Client: The target is a DUF4468 domain-containing protein from Bdellovibrionota.

Its sequence is: MHRVAWVRFIRNAAAVTAAVAGAVLPGCVSAYKQSVGSDSVRTFQRIFLTDFNIAWESVLVALKSSRLDVSNREGGVVLTKWTDNTAERNFTDSFGSADSYLKAQYRFRVTVAKGFYNGKPSVKVSVQKDQLVQRDVLEGWRSVESDEVDENTLLYRIGRTIHLKTELAKIEEERIKKELENVEF

The starting minibinder is: QSSEEELDKQLNEENMKLLFEYLKEDDIMEEFEDYFEDYAAADGADEDDEDDVLYYFREFIRELLSLPSQ

Folding the sequences together gives this model.
Amino acid sequence: MHRVAWVRFIRNAAAVTAAVAGAVLPGCVSAYKQSVGSDSVRTFQRIFLTDFNIAWESVLVALKSSRLDVSNREGGVVLTKWTDNTAERNFTDSFGSADSYLKAQYRFRVTVAKGFYNGKPSVKVSVQKDQLVQRDVLEGWRSVESDEVDENTLLYRIGRTIHLKTELAKIEEERIKKELENVEF
Amino acid sequence: QSSEEELDKQLNEENMKLLFEYLKEDDIMEEFEDYFEDYAAADGADEDDEDDVLYYFREFIRELLSLPSQ
Repeated sequence: MHRVAWVRFIRNAAAVTAAVAGAVLPGCVSAYKQSVGSDSVRTFQRIFLTDFNIAWESVLVALKSSRLDVSNREGGVVLTKWTDNTAERNFTDSFGSADSYLKAQYRFRVTVAKGFYNGKPSVKVSVQKDQLVQRDVLEGWRSVESDEVDENTLLYRIGRTIHLKTELAKIEEERIKKELENVEF
Repeated sequence: QSSEEELDKQLNEENMKLLFEYLKEDDIMEEFEDYFEDYAAADGADEDDEDDVLYYFREFIRELLSLPSQ
């Protein structure tokens, strides 16, 4: 007889919070001052205390329902093919426009970069969504701003996958270590 | 080679028990609860049966971590 482990789980942000601690500084005060011409300092990036292989695979897992245009592991870049989102209009409310669109499409750009956080190997994962709309066949496609929902969702899914893979790797390592201690008899 | 084979080796019974204990207070368990209701309850799986819970937990983790087959 077992208590069901489903009983009310409290969100635990401690491990994720540690990975985000390096992002406390507004706008990531790096040596380059990228012109943040918008009034927003929103970034779709997180630092994870994990190795590059885990982070790279986690990005691919998180994008498994997407068709990929570029998957360059050496450069740490994944680019999805353009996906139609005319019916979903995941950008219309963010633009505040009553304009009608004939078509809309988007793609994700995801980058995975090695680094260090407090002297520990780390990986920064960045998500960008490119949104295009076409009001009139004669006008072609133009870039518009995203409503930021899809970027945050994708980054959450990537982070979840990294978390799971990292813990599974730790569990496997500890199990092997324990088995080696028992063999020394 | 195939990442699915490597994943299947990691998804052994002992690792699943340990992962389940580690995640029992994690936000992901809300998603697993929904997964169990969607897939297992319809089959008559018993949420109080540890073997049933671990079986669907393993399948849930496999779904979250697997790459698409070619």

Consultant: All the structures and binding effects we discuss are predicted by computation rather than measured in a laboratory.

Client: What happens with Asn15→Tyr in the binder's second helix and Asp27→Glu in its third?

Consultant: Predicted binding is reduced. Tyr15 keeps asparagine's contact with target Ile171 and its hydrogen bonds to Glu172 and Arg175, adding packing against both. Glu27 loses aspartate's salt bridge to target Arg11, and the binder shifts. Neither replacement can be blamed alone, and the starting sequence remains the working design.

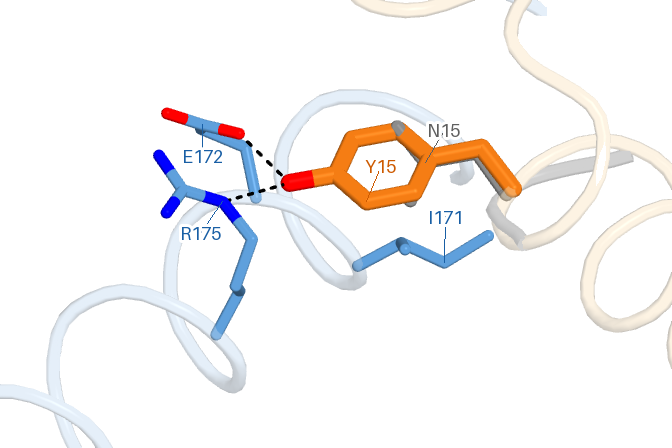
Asn15→Tyr near target Ile171, Glu172 and Arg175, with the old binder overlaid on the new pose, the old side chain gray, the new one orange and target residues blue. In every panel, a dashed line is a polar contact in that particular model; the text follows the consensus of the predictions, so the two can differ.

Client: What about Asn15→Arg, with Glu63→Asp in the fourth helix?

Consultant: Computed binding goes down sharply. Arg15 forms a salt bridge with target Glu172, but gives up asparagine's hydrogen bonds and Ile171 contact. It also sits near target Arg175, so repulsion may contribute. Position 63 keeps its backbone hydrogen bond to target Lys64.

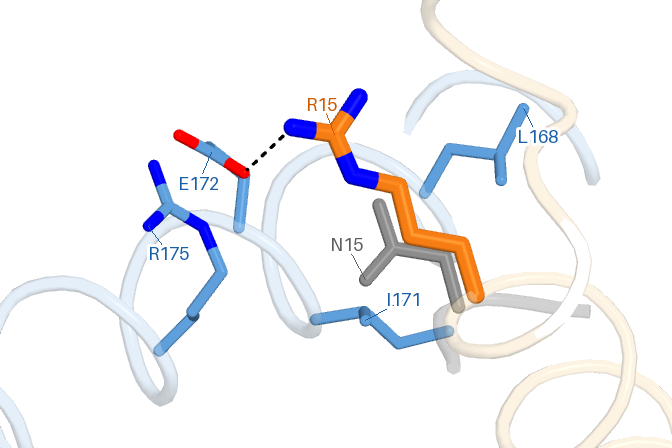
Asn15→Arg beside target Leu168, Ile171, Glu172 and Arg175.

Client: And Asn12→Trp in a loop, with Phe32→Asn in the third helix?

Consultant: This design is strongly disfavored by the calculation. Asn12 only grazes target Glu172 and Arg175, while Phe32 rests against target Trp6. Adding bulk or removing aromatic packing could be costly, but the new binder cannot be placed reliably, so its contacts are unknown.

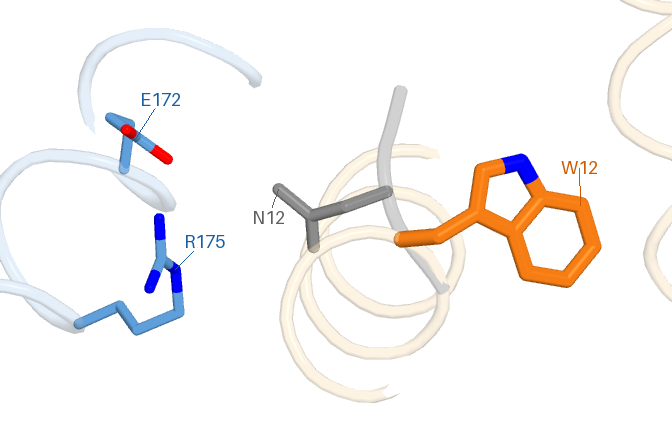
Asn12→Trp overlaid on the earlier pose, near target Glu172 and Arg175.

Client: How do the loop replacements Asp26→Ile and Ser66→Tyr fare?

Consultant: The modelled interface deteriorates greatly. Asp26 hydrogen-bonds to target His163, whereas the nonpolar isoleucine hardly reaches it in the shifted complex. Tyr66 retains serine's backbone bond to target Lys64. The lost polar contact is a plausible cause, though tyrosine may share responsibility.

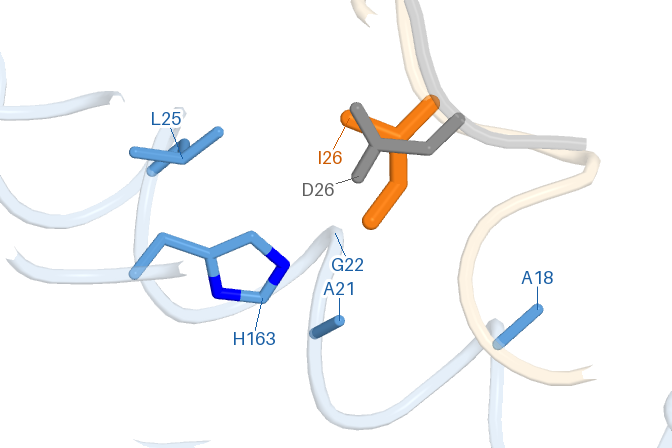
Asp26→Ile near target Leu25 and His163, with the old binder overlaid on the new pose.

Client: What do Asp26→Glu and Asp27→Lys do together?

Consultant: Predicted binding is improved, and both enter the working design. Glu26 keeps the hydrogen bond to target His163, and its longer chain also packs against that residue. Lys27 exchanges the salt bridge with target Arg11 for contact with Tyr156, whose ring suits lysine's hydrocarbon stem. As the binder shifts, its Leu19 meets target Leu168, and its Tyr22 leaves target His163 and Glu167 for Ile171. The added packing may explain the gain, and the Arg11 bridge appears dispensable.

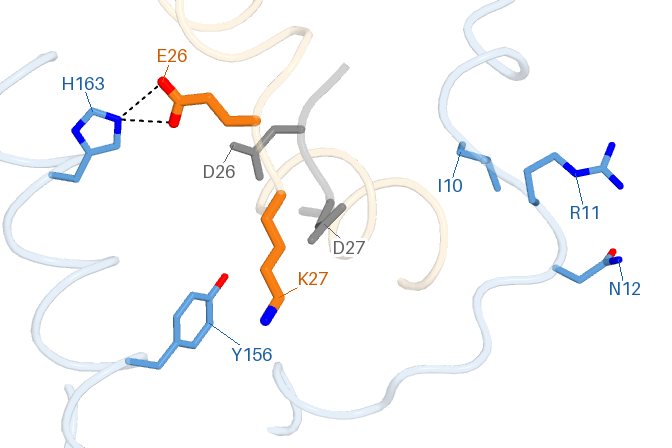
Asp26→Glu and Asp27→Lys with target Arg11, Tyr156 and His163.

Client: From there, what about Glu31→Tyr in the third helix and Glu47→Lys in a loop?

Consultant: Computed binding goes down. Glu31 packs against target Tyr156, hydrogen-bonds to it and forms a salt bridge with Arg160. The uncharged tyrosine merely brushes Tyr156, which binder Lys27 also leaves. Position 47 loses only faint contact with target Val4 and Ala5, so position 31 seems the likelier cause.

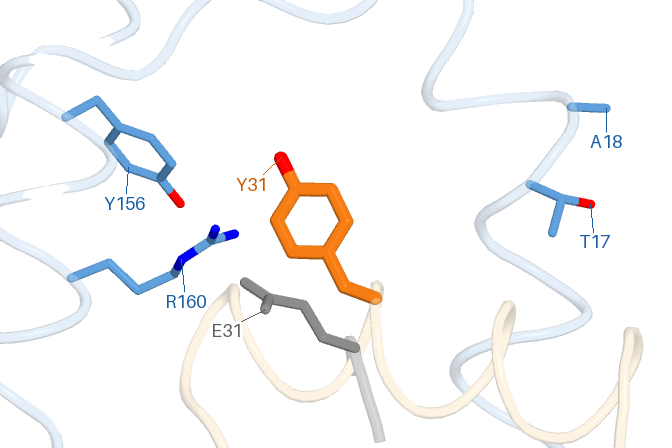
Glu31→Tyr beside target Tyr156 and Arg160.

Client: Suppose the design has Leu18→Trp in the second helix and Ser66→Arg?

Consultant: Predicted binding is greatly reduced. Trp18 keeps leucine's contact with target Ile171 and reaches Glu167, but its neighbors suffer. Binder Glu14 loses packing against target Arg175, and binder Asn15 loses its contact with target Ile171 and hydrogen bond to Glu172. The large ring may disturb this helix's fit. Arg66 preserves the backbone bond to target Lys64, although its positive charge could also matter.

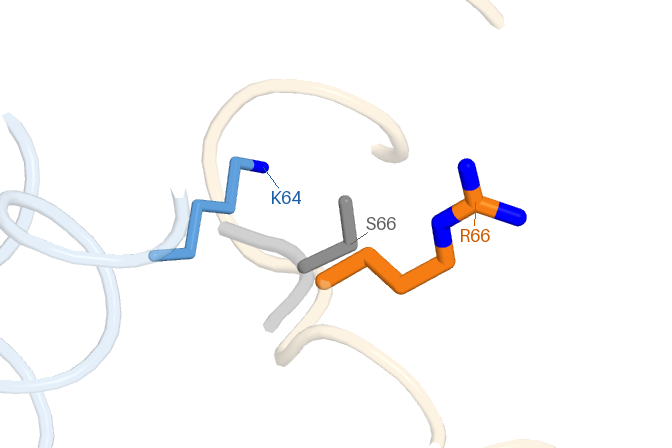
Ser66→Arg beside target Lys64.

Client: What comes of Met29→Phe and Glu31→Val, both in the third helix?

Consultant: The calculation strongly disfavors them. Phe29 packs against target Trp6 and Phe9, where methionine only skims Trp6. Valine, however, cannot make glutamate's polar bonds to target Tyr156 and Arg160. The binder shifts, also separating its Leu67 from target Leu60. These losses seem to outweigh any benefit from aromatic packing.

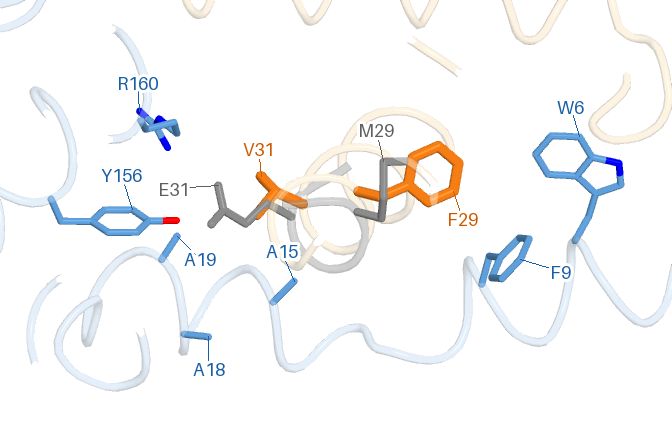
Met29→Phe and Glu31→Val with target Trp6, Phe9, Tyr156 and Arg160.

Client: And Glu31→Trp with Asp34→Leu, along the same helix?

Consultant: The modelled interface deteriorates. Position 34 has no stable target contact before or after. Trp31 barely reaches target Tyr156 and offers no charge to pair with Arg160, suggesting that a large ring is a poor substitute for glutamate here.

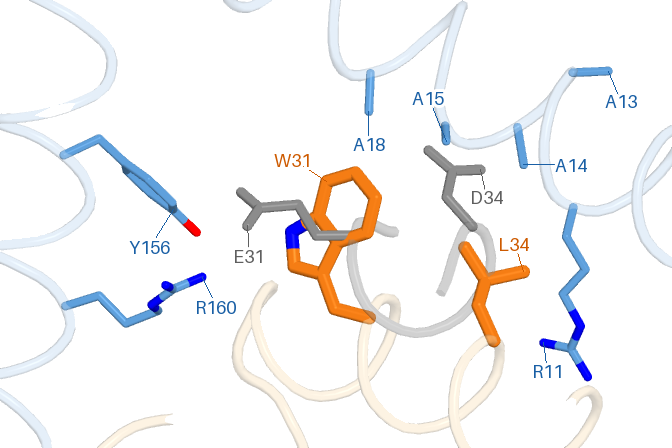
Glu31→Trp and Asp34→Leu with target Arg11, Tyr156 and Arg160.

Client: How about Lys24→Leu, in the loop after the second helix, with Glu63→Leu?

Consultant: Predicted binding is essentially unchanged, so neither is kept. Lys24 has no steady partner, while leucine settles against target Trp6, Val7 and Ile10 as the binder shifts. That hydrophobic match brings no net gain. Leu63 retains the bond to target Lys64, which uses the backbone and needs no acidic side chain.

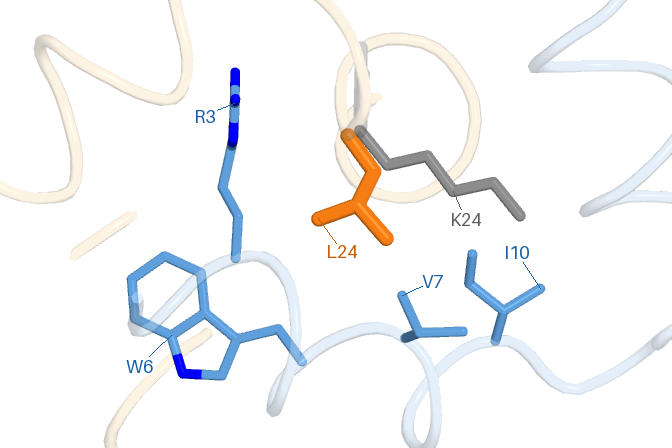
Lys24→Leu near target Trp6, Val7 and Ile10, with the old binder overlaid on the new pose.

Client: What follows from Leu64→Ser in the fourth helix and Ser66→Phe?

Consultant: Computed binding stays about level, and the working design stands. The small serine loses most of leucine's packing against target Arg160 and Leu164, while Phe66 keeps the backbone bond to target Lys64. Contacts gained in the shifted complex, including binder Tyr22 against target His163 and Glu167, may compensate. An aromatic residue at position 66 can evidently be tolerated.

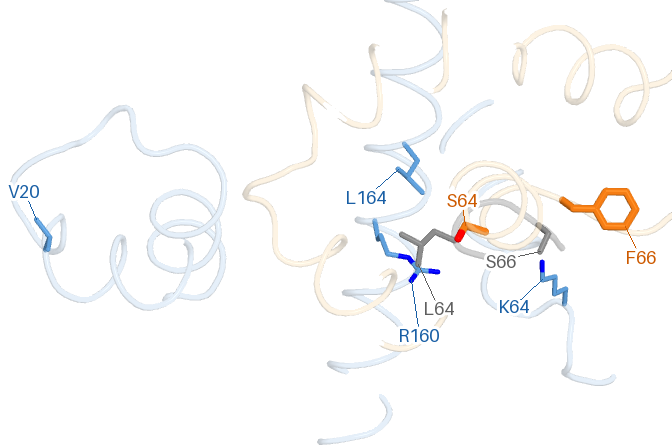
Leu64→Ser and Ser66→Phe with target Lys64, Arg160 and Leu164.

Client: What about Tyr22→Arg in the second helix, with Glu47→Pro?

Consultant: Computed binding goes up, and both join the working design. Arg22 keeps tyrosine's packing against target Ile171 and adds salt bridges to the acidic Glu167 and Glu174. Pro47 rests against target Val4, which glutamate only grazes. Charge pairing, nonpolar packing or the accompanying shift could each help, and this design cannot separate them.

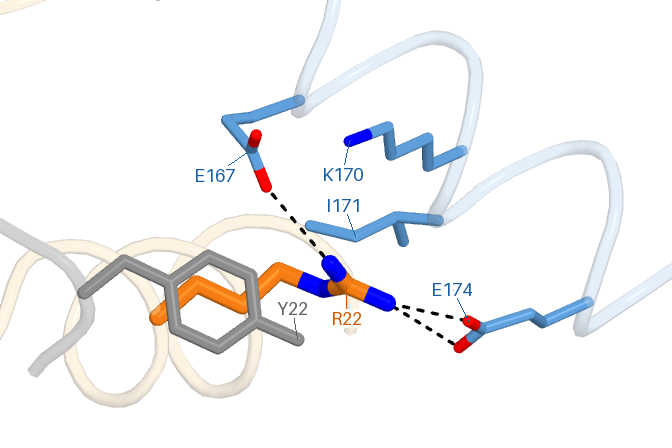
Tyr22→Arg among target Glu167, Lys170, Ile171 and Glu174.

Client: How does that design respond to Met29→Tyr and Glu30→Val in the third helix?

Consultant: The calculation shows no clear preference, and neither is carried forward. Binder Leu23 loses contact with target Leu164, but neither replaced position steadily touches the target before or after, which probably explains the tolerance.

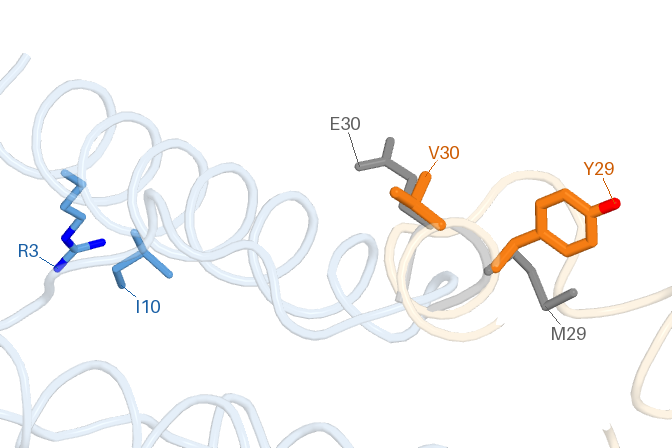
Met29→Tyr and Glu30→Val with target Arg3 and Ile10.

Client: And Glu30→Gln, with Leu65→Gln in the fourth helix?

Consultant: The pair is disfavored by the calculation. Gln30 gains contact with target Ala14, and Gln65 lies against target Leu164 as leucine does. Elsewhere, binder Leu64 gains a backbone bond to target Thr161, while binder Leu23 leaves target Leu164. A polar amide may suit that hydrophobic surface less well than leucine, but the contacts do not settle the cause.

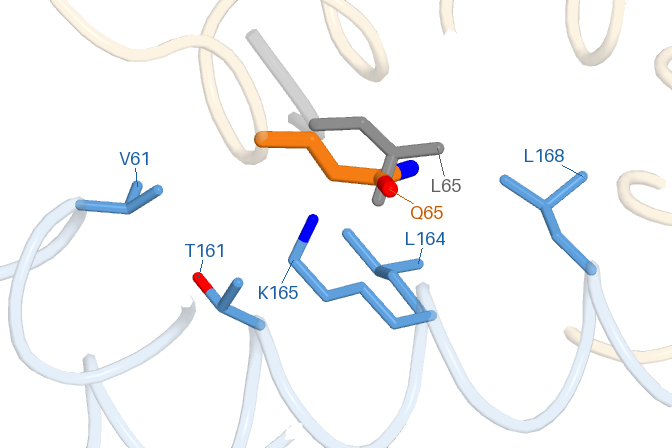
Leu65→Gln among target Val61, Thr161, Leu164, Lys165 and Leu168.

Client: What about Lys24→Leu, this time with Glu33→Asp in the third helix?

Consultant: Predicted binding is about the same, so the working design stays. In the shifted complex, Leu24 only brushes target Ile10, adding little where lysine has no lasting contact. Glu33 lies against target Val7 and Ile10, and the shorter aspartate loses both, suggesting that this packing contributes little.

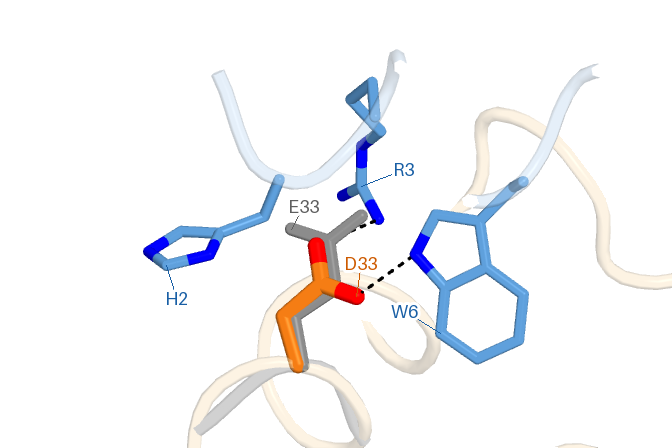
Glu33→Asp near target His2, Arg3 and Trp6, with the old binder overlaid on the new pose.

Client: What happens with Phe20→Tyr in the second helix and Glu31→Phe?

Consultant: Predicted binding is reduced. Tyr20 finds a new contact with target Trp6, but Phe31 loses the hydrogen bond to target Tyr156 and the salt bridge to Arg160. Binder Lys27 and Pro47 also lose their packing as the complex shifts. Removing Glu31 again looks costly, although its effect is not isolated here.

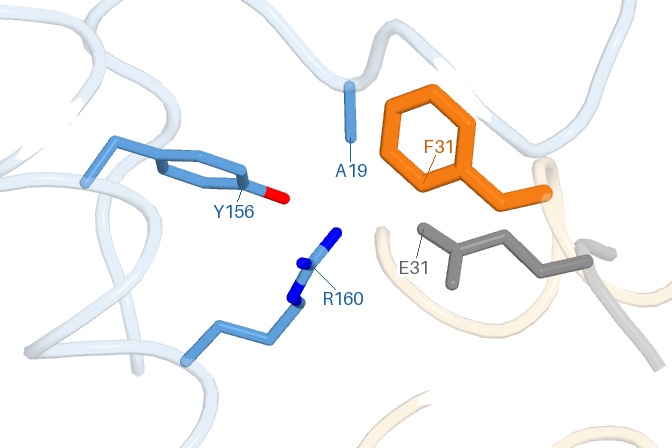
Glu31→Phe beside target Ala19, Tyr156 and Arg160.

Client: And Arg22→Ala, with Glu37→Asp in the third helix?

Consultant: Computed binding holds roughly steady, and neither replacement is kept. The small alanine gives up arginine's salt bridges to target Glu167 and Glu174 and its packing against Ile171. Asp37 loses glutamate's faint contact with target Arg11, and binder Pro47 leaves target Val4 as the pose shifts. The contacts do not explain why this costs so little, and it cautions against crediting those salt bridges for the earlier gain.

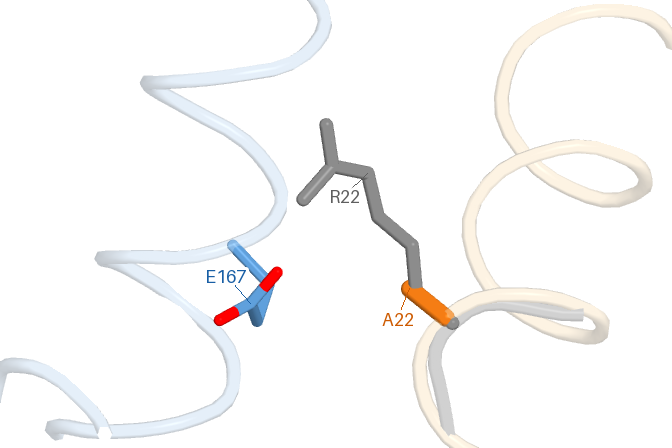
Arg22→Ala near target Glu167, with the old binder overlaid on the new pose.

Client: Which design comes out best overall?

Consultant: It is the working design carrying Tyr22→Arg, Asp26→Glu, Asp27→Lys and Glu47→Pro. Its predicted binding is improved over the start, and its interface is modelled with confidence.

Its sequence is: QSSEEELDKQLNEENMKLLFERLKEEKIMEEFEDYFEDYAAADGADPDDEDDVLYYFREFIRELLSLPSQ

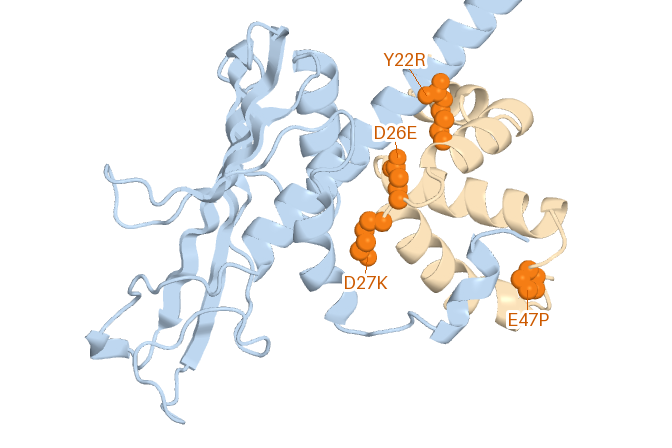
The whole final complex, with the target pale blue, the binder pale orange and the side chains that differ from the start as orange spheres.

Client: So what does this target want from a binder?

Consultant: The predictions favor nonpolar side chains along the target's helical face at Leu164, Leu168 and Ile171. Binder Leu18, Leu19, Leu23, Ile28, Ile61, Leu64 and Leu65 supply them, while binder Leu67 covers target Leu60 and Val61.

Around that surface, they favor well-matched polar groups. The best-supported is glutamate at binder position 31, paired with target Tyr156 and Arg160, since every design replacing it fares worse. They also favor a compact, neutral hydrogen-bonding residue at 15 for target Glu172 and Arg175, and glutamate at 26 with lysine at 27 for target His163 and Tyr156. Arginine at 22 with proline at 47 is favored too, though their contacts appear dispensable. Binder positions 63 and 66 hold target Lys64 through the backbone, so various side chains can keep those bonds.

The calculation argues against aromatic residues or valine at 31, arginine at 15, isoleucine at 26, tryptophan at 12 or 18, and polar amides at 32 or 65. Each appears alongside a second replacement, so these warnings are inferences. Extra packing near target Trp6 brings no net predicted gain in these designs, and does not make up for losing binder Glu31.